# Side-chain requirements of a nanobody against a MarR family regulator

The target is a MarR family transcriptional regulator, possibly a single domain of it. Its site is largely helical, with aromatic and aliphatic side chains bordered by polar loop residues.

Target sequence: MKPRDVDPTDVRVLERNYDYAQKNVWLLAMWYECETKRMVELLAKHGIELSRNDRRQFGAYYRSLQRSREM

Starting nanobody: EVQLLESGGGEVQPGGSLRLSCAASGFTISGYQTSWYRQAPGKQREWVSHISPRGRALYAESVKGRFTISRDNAKNTLYLQMSSLRAEDTAVYYCARESIDGGYITAVWGQGTLVTVKP

Computed backbone of the complex, before any changes:
């Protein structure tokens, strides 16, 4: 599985895979063999909210991505 | 038919070691991502480790440095070598063959093998 394959045209696929990964972005990134930051970027790009546990670790980065897009 | 059969679970003292095996049939393990998960009573199933088709191994932070995933392609068997075991490692351990099907992550699960770390 290659990182290029992780950005589906259908956001519902990504949401479902996040649910499969128990809404653990680190595990989702392991699945796609990409860096966790890359997966957080993809979730943010598609408007998928981080779980409570993921926000504890990645919330600041996720919010910085949203602020960067505002610019 | 695709099947996975875990074995090697048992009771062990804290600080001890155990090796789990996952015998695969109906597919070649080196062609798929294969993984170990665990589930403690009353908790959600938790990812432990996986090994990619190319042999790249990754670990959950809670087990890094203590557990080693490997496989023997000639025996079509996945392994989890566990060391420095702790009470929080007590769980039923499952192996899984994982793949992408239509974009979705799908898995075939084994039946599980119980690991109990005694107080």
């Amino acid at each position: 599985m290659k990182p290029r394959d992780v950005d589906p045209t259908d956001v519902r696929v990504l949401e479902r895979n996040y649910d499969y990964a128990q809404k653990n972005v680190w595990l989702l990134a392991m699945w796609y063999e990409c860096e966790t930051k890359r997966m957080v970027e993809l979730l943010a790009k598609h408007g998928i909210e981080l779980s409570r546990n993921d926000r504890r670790q990645f919330g600041a980065y996720y919010r910085s991505l949203q602020r960067s897009r505002e610019m | 038919e695709v099947q996975l059969l875990e074995s090697g679970g048992g009771e062990v003292q804290p600080g001890g070691s155990l090796r789990l095996s996952c015998a695969a049939s109906g597919f070649t393990i080196s062609g798929y991502q294969t993984s170990w998960y665990r589930q403690a009573p009353g908790k959600q199933r938790e990812w432990v480790s996986h090994i990619s088709p190319r042999g790249r191994a990754l670990y959950a932070e809670s087990v890094k440095g203590r557990f080693t995933i490997s496989r023997d392609n000639a025996k079509n068997t996945l392994y989890l070598q566990m060391s420095s075991l702790r009470a929080e490692d007590t769980a039923v351990y499952y192996c899984a063959r994982e793949s992408i099907d239509g974009g979705y992550i799908t898995a075939v699960w084994g039946q599980g093998t119980l690991v109990t770390v005694k107080p």

Numbering is sequential along each chain and follows no antibody scheme. All structures and outcomes here come from computational prediction rather than experiment.

At the start, the binder's CDR3 meets target Val13, Arg16, Asn17, Tyr20 and Trp31. CDR1 also touches Trp31, CDR2 lies against target Met30, and the framework reaches target Gln22, Trp26, Leu27 and Met30. Each trial is compared with the parent sequence, meaning the best design so far.

## The CDR2 and CDR3 contacts

The first trial swaps binder Leu58 to Trp and Glu98 to Ala, and the design ranks worse. In the parent, Leu58 rests on target Met30, while Glu98 hydrogen-bonds to target Tyr20 and lies against Trp31. The variant cannot be placed reliably, so added bulk, a lost polar contact or both could be responsible.

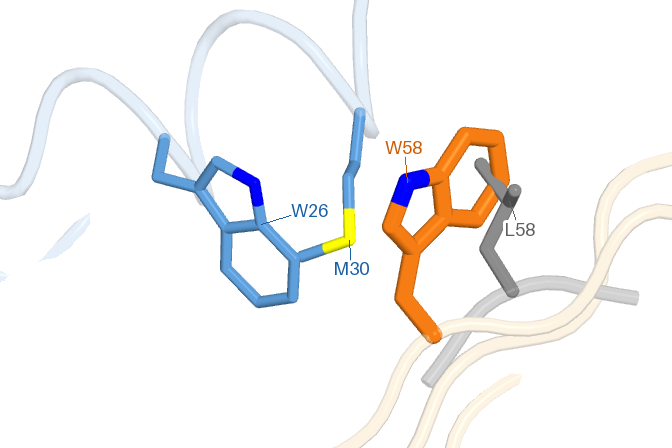
Binder Leu58 to Trp near target Trp26 and Met30, with the old side chain gray, the new one orange and target residues blue. Here and below, any dashes link polar atoms that lie close in one sampled model; the discussion ignores those that don't recur across predictions.

With Ser99 to Trp and Gly103 to Leu in CDR3, predicted binding is reduced. Ser99 only grazes target Trp31, whereas the Gly103 backbone hydrogen-bonds to target Asn17. Both swaps enlarge the loop, but the modelled complex is too uncertain to show whether either causes crowding.

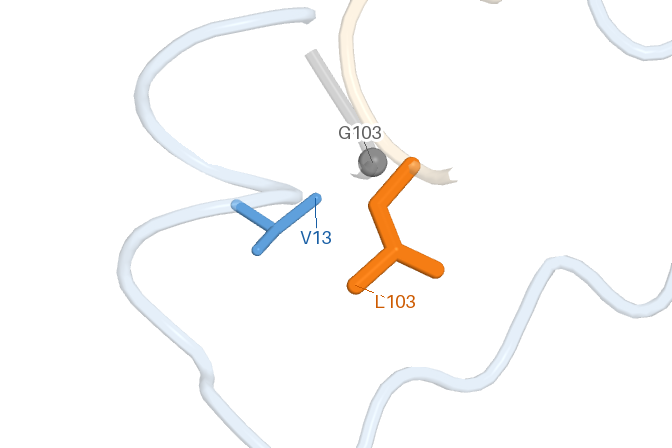
Binder Gly103 to Leu beside target Val13.

Swapping binder Tyr104 to Leu gives a poorer predicted binder. Both side chains lie against target Val13 and Arg16, so the partners are unchanged. The broad aromatic ring may cover them better than leucine does.

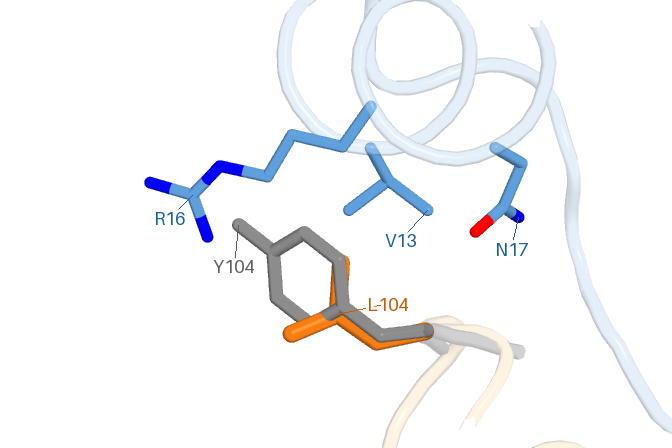
Binder Tyr104 to Leu with target Val13, Arg16 and Asn17.

When binder Leu58 to Ile accompanies Gly103 to Asp, the modelled interaction gets weaker. The original residues contact target Met30 and Asn17 respectively, and no dependable arrangement emerges for their replacements. Glycine may allow a backbone shape that aspartate resists, though the pair leaves this unresolved.

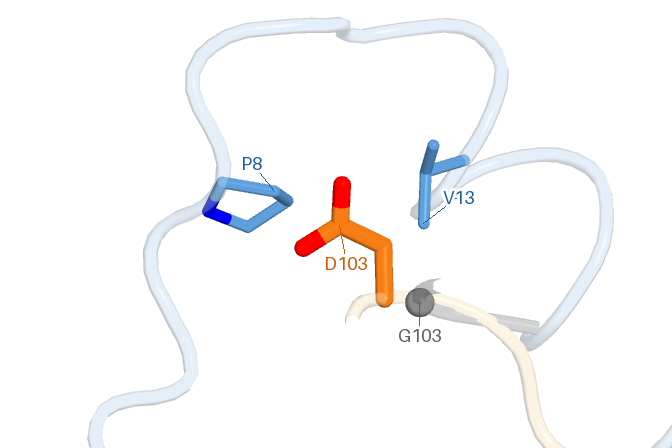
Binder Gly103 to Asp near target Pro8 and Val13.

Binder His50 to Tyr with Ile105 to Trp ranks worse. His50 touches target Met30, while Ile105 sits against target Asn17, Tyr20 and Trp31 and bonds to Asn17 through its backbone. The larger rings may not fit, but their placement is uncertain.

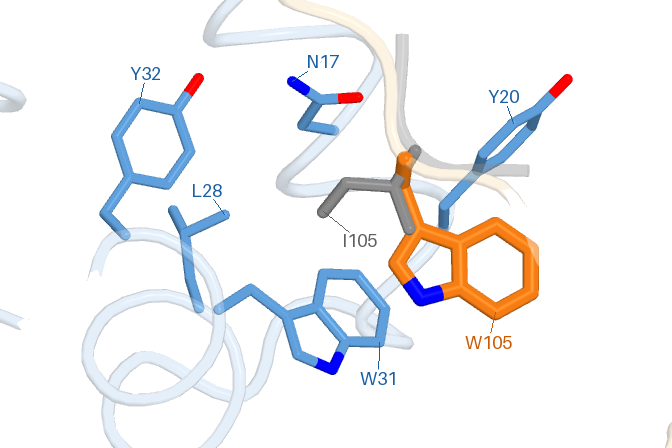
Binder Ile105 to Trp among target Asn17, Tyr20, Leu28, Trp31 and Tyr32.

## The edge near target Glu33

After Ser52 to His in CDR2, predicted binding is essentially unchanged. Serine has no consistent partner, whereas histidine touches target Met30 and hydrogen-bonds to Glu33. Bonds also form from binder Gln33 to the target Trp31 backbone and from the binder Trp47 backbone to target Gln22, but binder Glu98 loses its bond to Tyr20. The changes may offset one another, and the starting design remains the parent sequence.

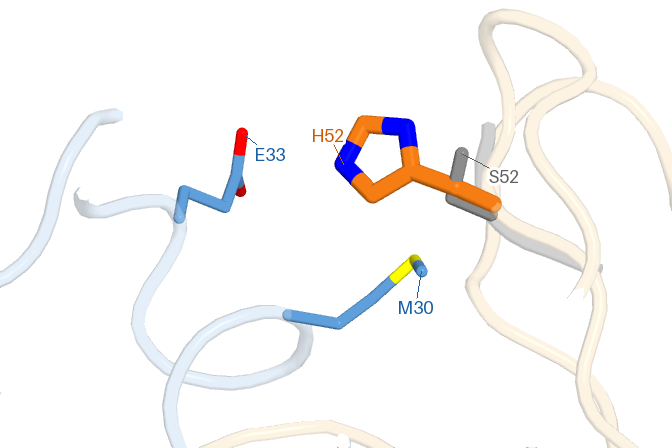
Binder Ser52 to His near target Met30 and Glu33, with the old binder laid onto the new pose.

The next trial combines binder Gln33 to His with Ser99 to Ile, and predicted binding is improved. His33 keeps the contact with target Trp31 and adds a hydrogen bond to target Glu33, while Ile99 has no steady partner in place of serine's marginal one. Elsewhere, binder Trp47 gains a backbone bond to target Gln22, and binder His50 and Leu58 reach target Trp31 and Trp26 respectively. Histidine plausibly helps by offering both a ring and a hydrogen-bond donor, although this trial cannot apportion credit. Both swaps are carried forward.

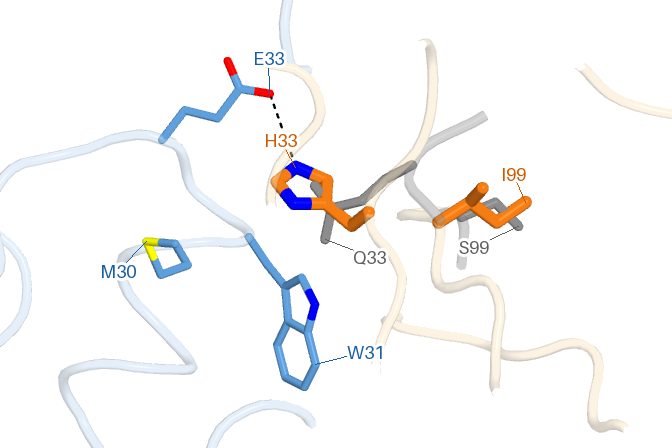
Binder Gln33 to His and Ser99 to Ile with target Met30, Trp31 and Glu33.

## The surface from target Val13 to Trp31

On the new parent sequence, binder Tyr104 to Val ranks worse. Valine still touches target Val13 and Arg16, as leucine does. Taken together, the two swaps suggest that a smaller aliphatic group cannot replace tyrosine here.

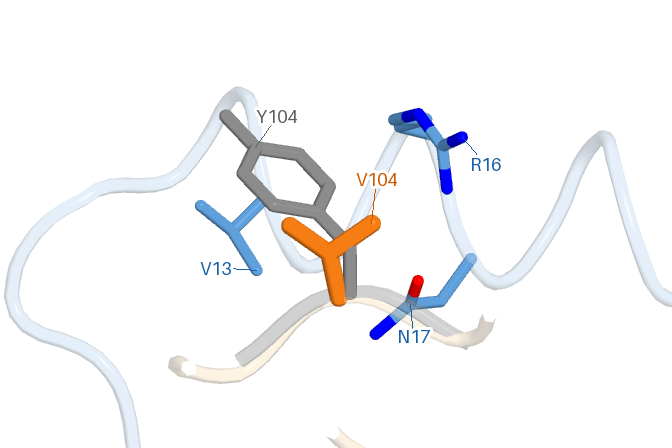
Binder Tyr104 to Val with target Val13, Arg16 and Asn17.

Shortening binder Ile100 to Val weakens the modelled interaction. Isoleucine only brushes target Trp31, and valine instead meets target Met1. These contacts do not explain the decline.

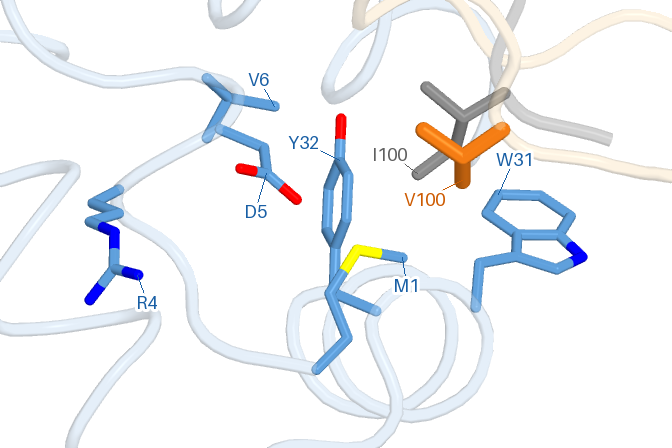
Binder Ile100 to Val with target Met1, Arg4, Asp5, Val6, Trp31 and Tyr32.

Binder His33 to Asn reduces predicted binding. Asparagine stays against target Trp31 but lacks the hydrogen bond to target Glu33, as does the original glutamine. This single swap supports a contribution from histidine itself, probably through that bond.

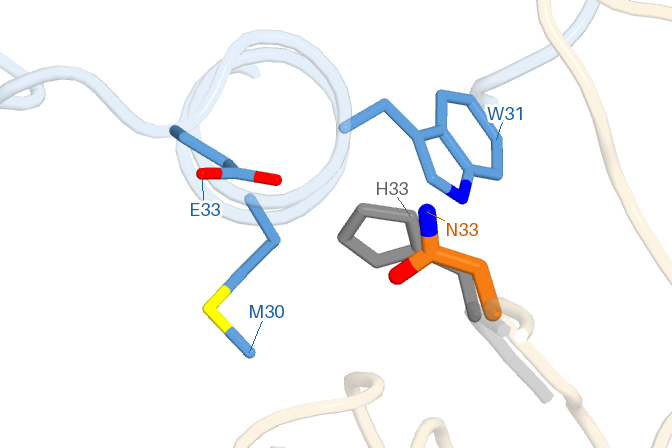
Binder His33 to Asn near target Met30, Trp31 and Glu33.

With Gly103 to Arg and Ile105 to Arg in CDR3, the design ranks far worse. Both parent residues make backbone bonds to target Asn17, and the variant has no reliable binding mode. Two long cationic side chains probably suit neither the aromatic surface nor nearby target Arg16.

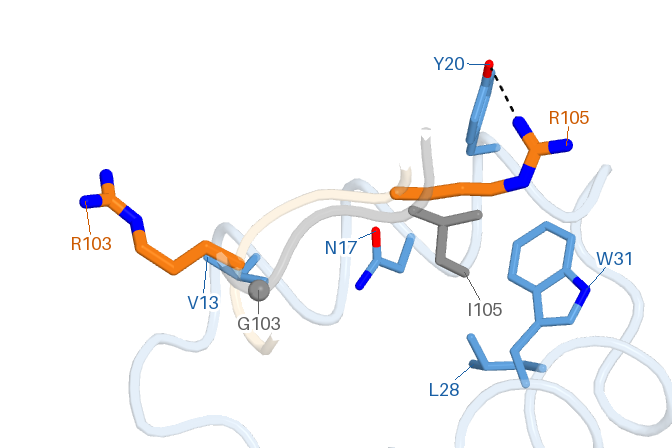
Binder Gly103 to Arg and Ile105 to Arg with target Val13, Asn17, Tyr20, Leu28 and Trp31.

## The hydrophobic patch around target Met30

Changing binder His50 to Phe yields a poorer predicted binder. In this parent, histidine touches target Leu27, Met30 and Trp31. Phenylalanine keeps only Met30, and binder Leu58 also loses Leu27, so fit appears to matter more than hydrophobicity alone.

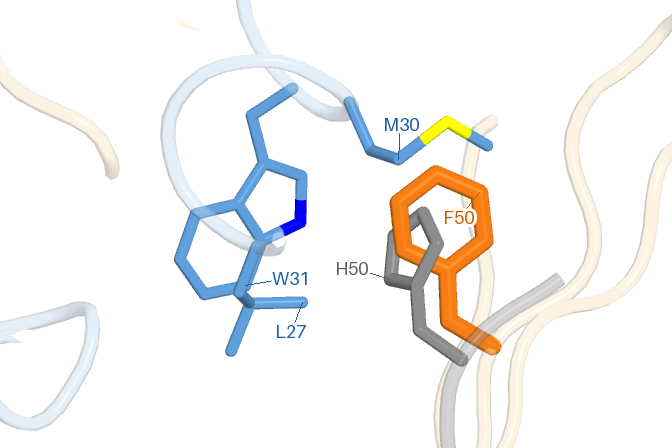
Binder His50 to Phe against target Leu27, Met30 and Trp31.

Binder Leu58 to Met ranks worse. Leucine spans target Trp26, Leu27 and Met30, whereas methionine misses Leu27. Leucine's forked tip may match this patch better than a flexible, unbranched chain.

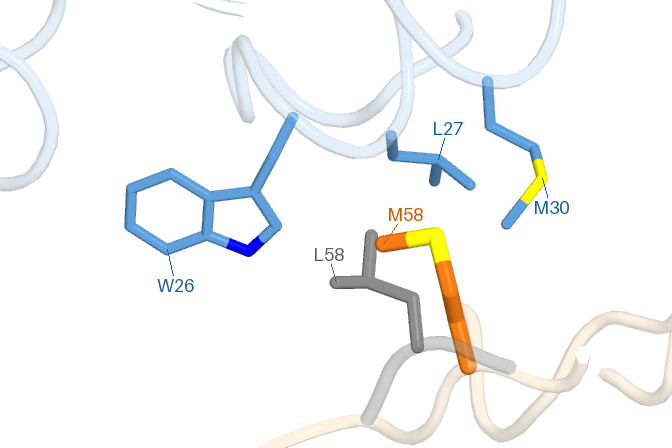
Binder Leu58 to Met against target Trp26, Leu27 and Met30.

## Target Tyr20, Trp31 and their surroundings

With Ala107 to Thr in CDR3, the modelled interaction gets stronger. Alanine scarcely reaches target Tyr20, but threonine hydrogen-bonds to it, suggesting that a small hydroxyl-bearing residue suits this spot. Binder His33 also settles against target Glu33, while binder His50 loses contact with Trp31. Thr107 joins the parent sequence.

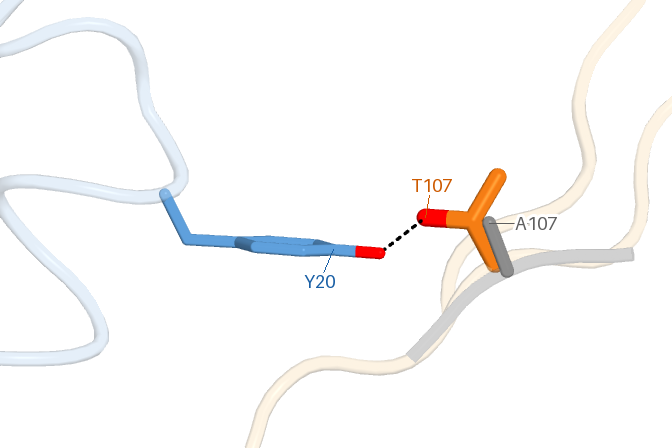
Binder Ala107 to Thr beside target Tyr20.

Binder Ser52 to Lys sharply reduces predicted binding. Lysine lies against target Met30, which serine only skims, and binder Glu98 loses the hydrogen bond it makes to target Trp31 in this parent. Since histidine is tolerated in an earlier background, lysine's charge or reach may be the difficulty.

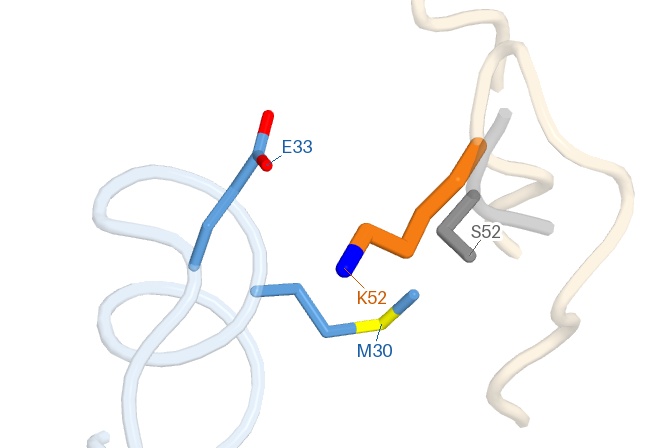
Binder Ser52 to Lys near target Met30 and Glu33.

Pairing binder His33 to Thr with Glu98 to Ser gives a much poorer predicted binder. Both original residues press against target Trp31, with His33 bonding to target Glu33 and Glu98 to Trp31 itself. The shorter replacements may fail to reach these partners, although no trustworthy structure shows this.

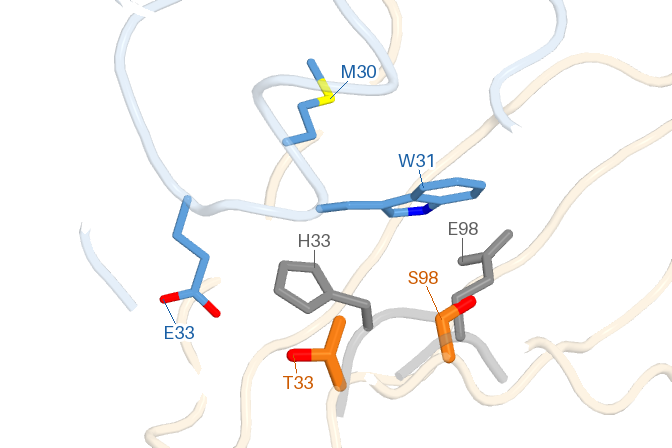
Binder His33 to Thr and Glu98 to Ser with target Met30, Trp31 and Glu33.

Binder Ile105 to Gln makes the modelled interaction far weaker. Isoleucine nestles against target Asn17, Tyr20 and Trp31, and its backbone now bonds to both Arg16 and Asn17. With glutamine, the nanobody is no longer placed with confidence. A polar amide probably cannot supply the nonpolar packing that holds this backbone in position.

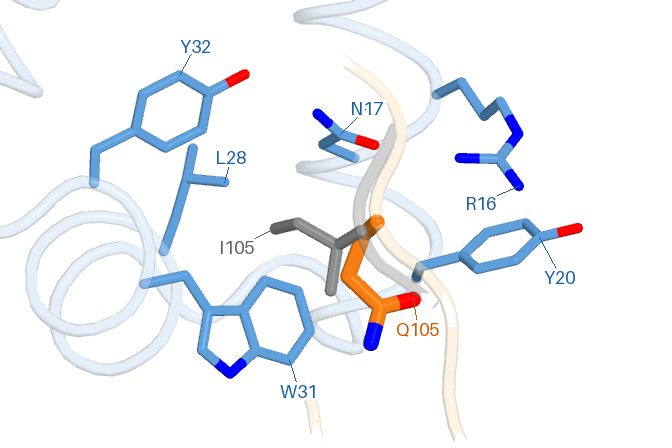
Binder Ile105 to Gln among target Arg16, Asn17, Tyr20, Leu28, Trp31 and Tyr32.

Binder Thr34 to Met with Ala57 to Ile ranks better, and both swaps are kept. Position 34 has no persistent target contact before or after, and position 57 stays at the fringe of target Met30. The contacts do not account for the gain, and neither swap is tested alone.

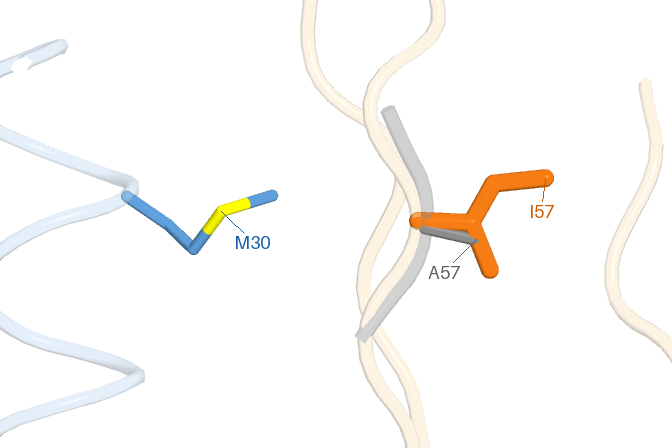
Binder Ala57 to Ile near target Met30.

## The interface as a whole

The best design carries Gln33 to His, Thr34 to Met, Ala57 to Ile, Ser99 to Ile and Ala107 to Thr. It ranks far better than the start, and its interface is predicted with confidence.

Final nanobody: EVQLLESGGGEVQPGGSLRLSCAASGFTISGYHMSWYRQAPGKQREWVSHISPRGRILYAESVKGRFTISRDNAKNTLYLQMSSLRAEDTAVYYCAREIIDGGYITTVWGQGTLVTVKP

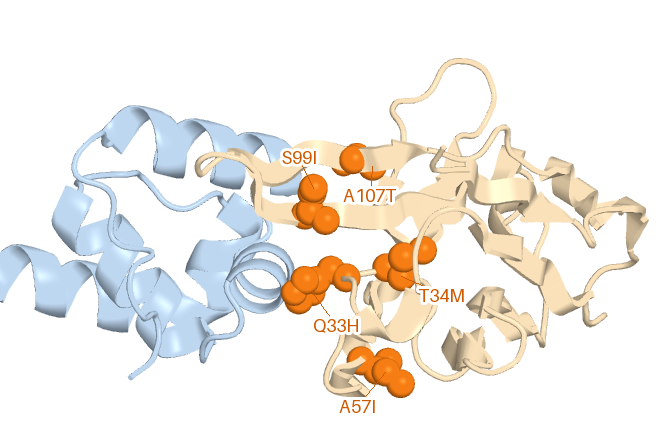
The final complex, with the target pale blue, the binder pale orange and side chains that differ from the start as orange spheres.

The predictions favor a CDR3 that bonds to target Asn17 through the backbones of Gly103 and Ile105, with the nonpolar isoleucine against target Tyr20 and Trp31 and aromatic Tyr104 over target Val13 and Arg16. Around these they favor well-placed polar groups: binder His33 for target Glu33, Thr107 for target Tyr20 and, less certainly because it changes only in pairs, Glu98 for target Trp31. Binder His50 and Leu58 cover the Met30 patch, while the framework backbones of Arg45 and Trp47 hold target Gln22.

The predictions disfavor glutamine at binder position 105 and lysine at 52 especially, along with smaller aliphatic residues at 100 and 104, asparagine at 33, phenylalanine at 50 and methionine at 58. Every pair that replaces Gly103 also ranks worse, so keeping glycine there is the cautious choice.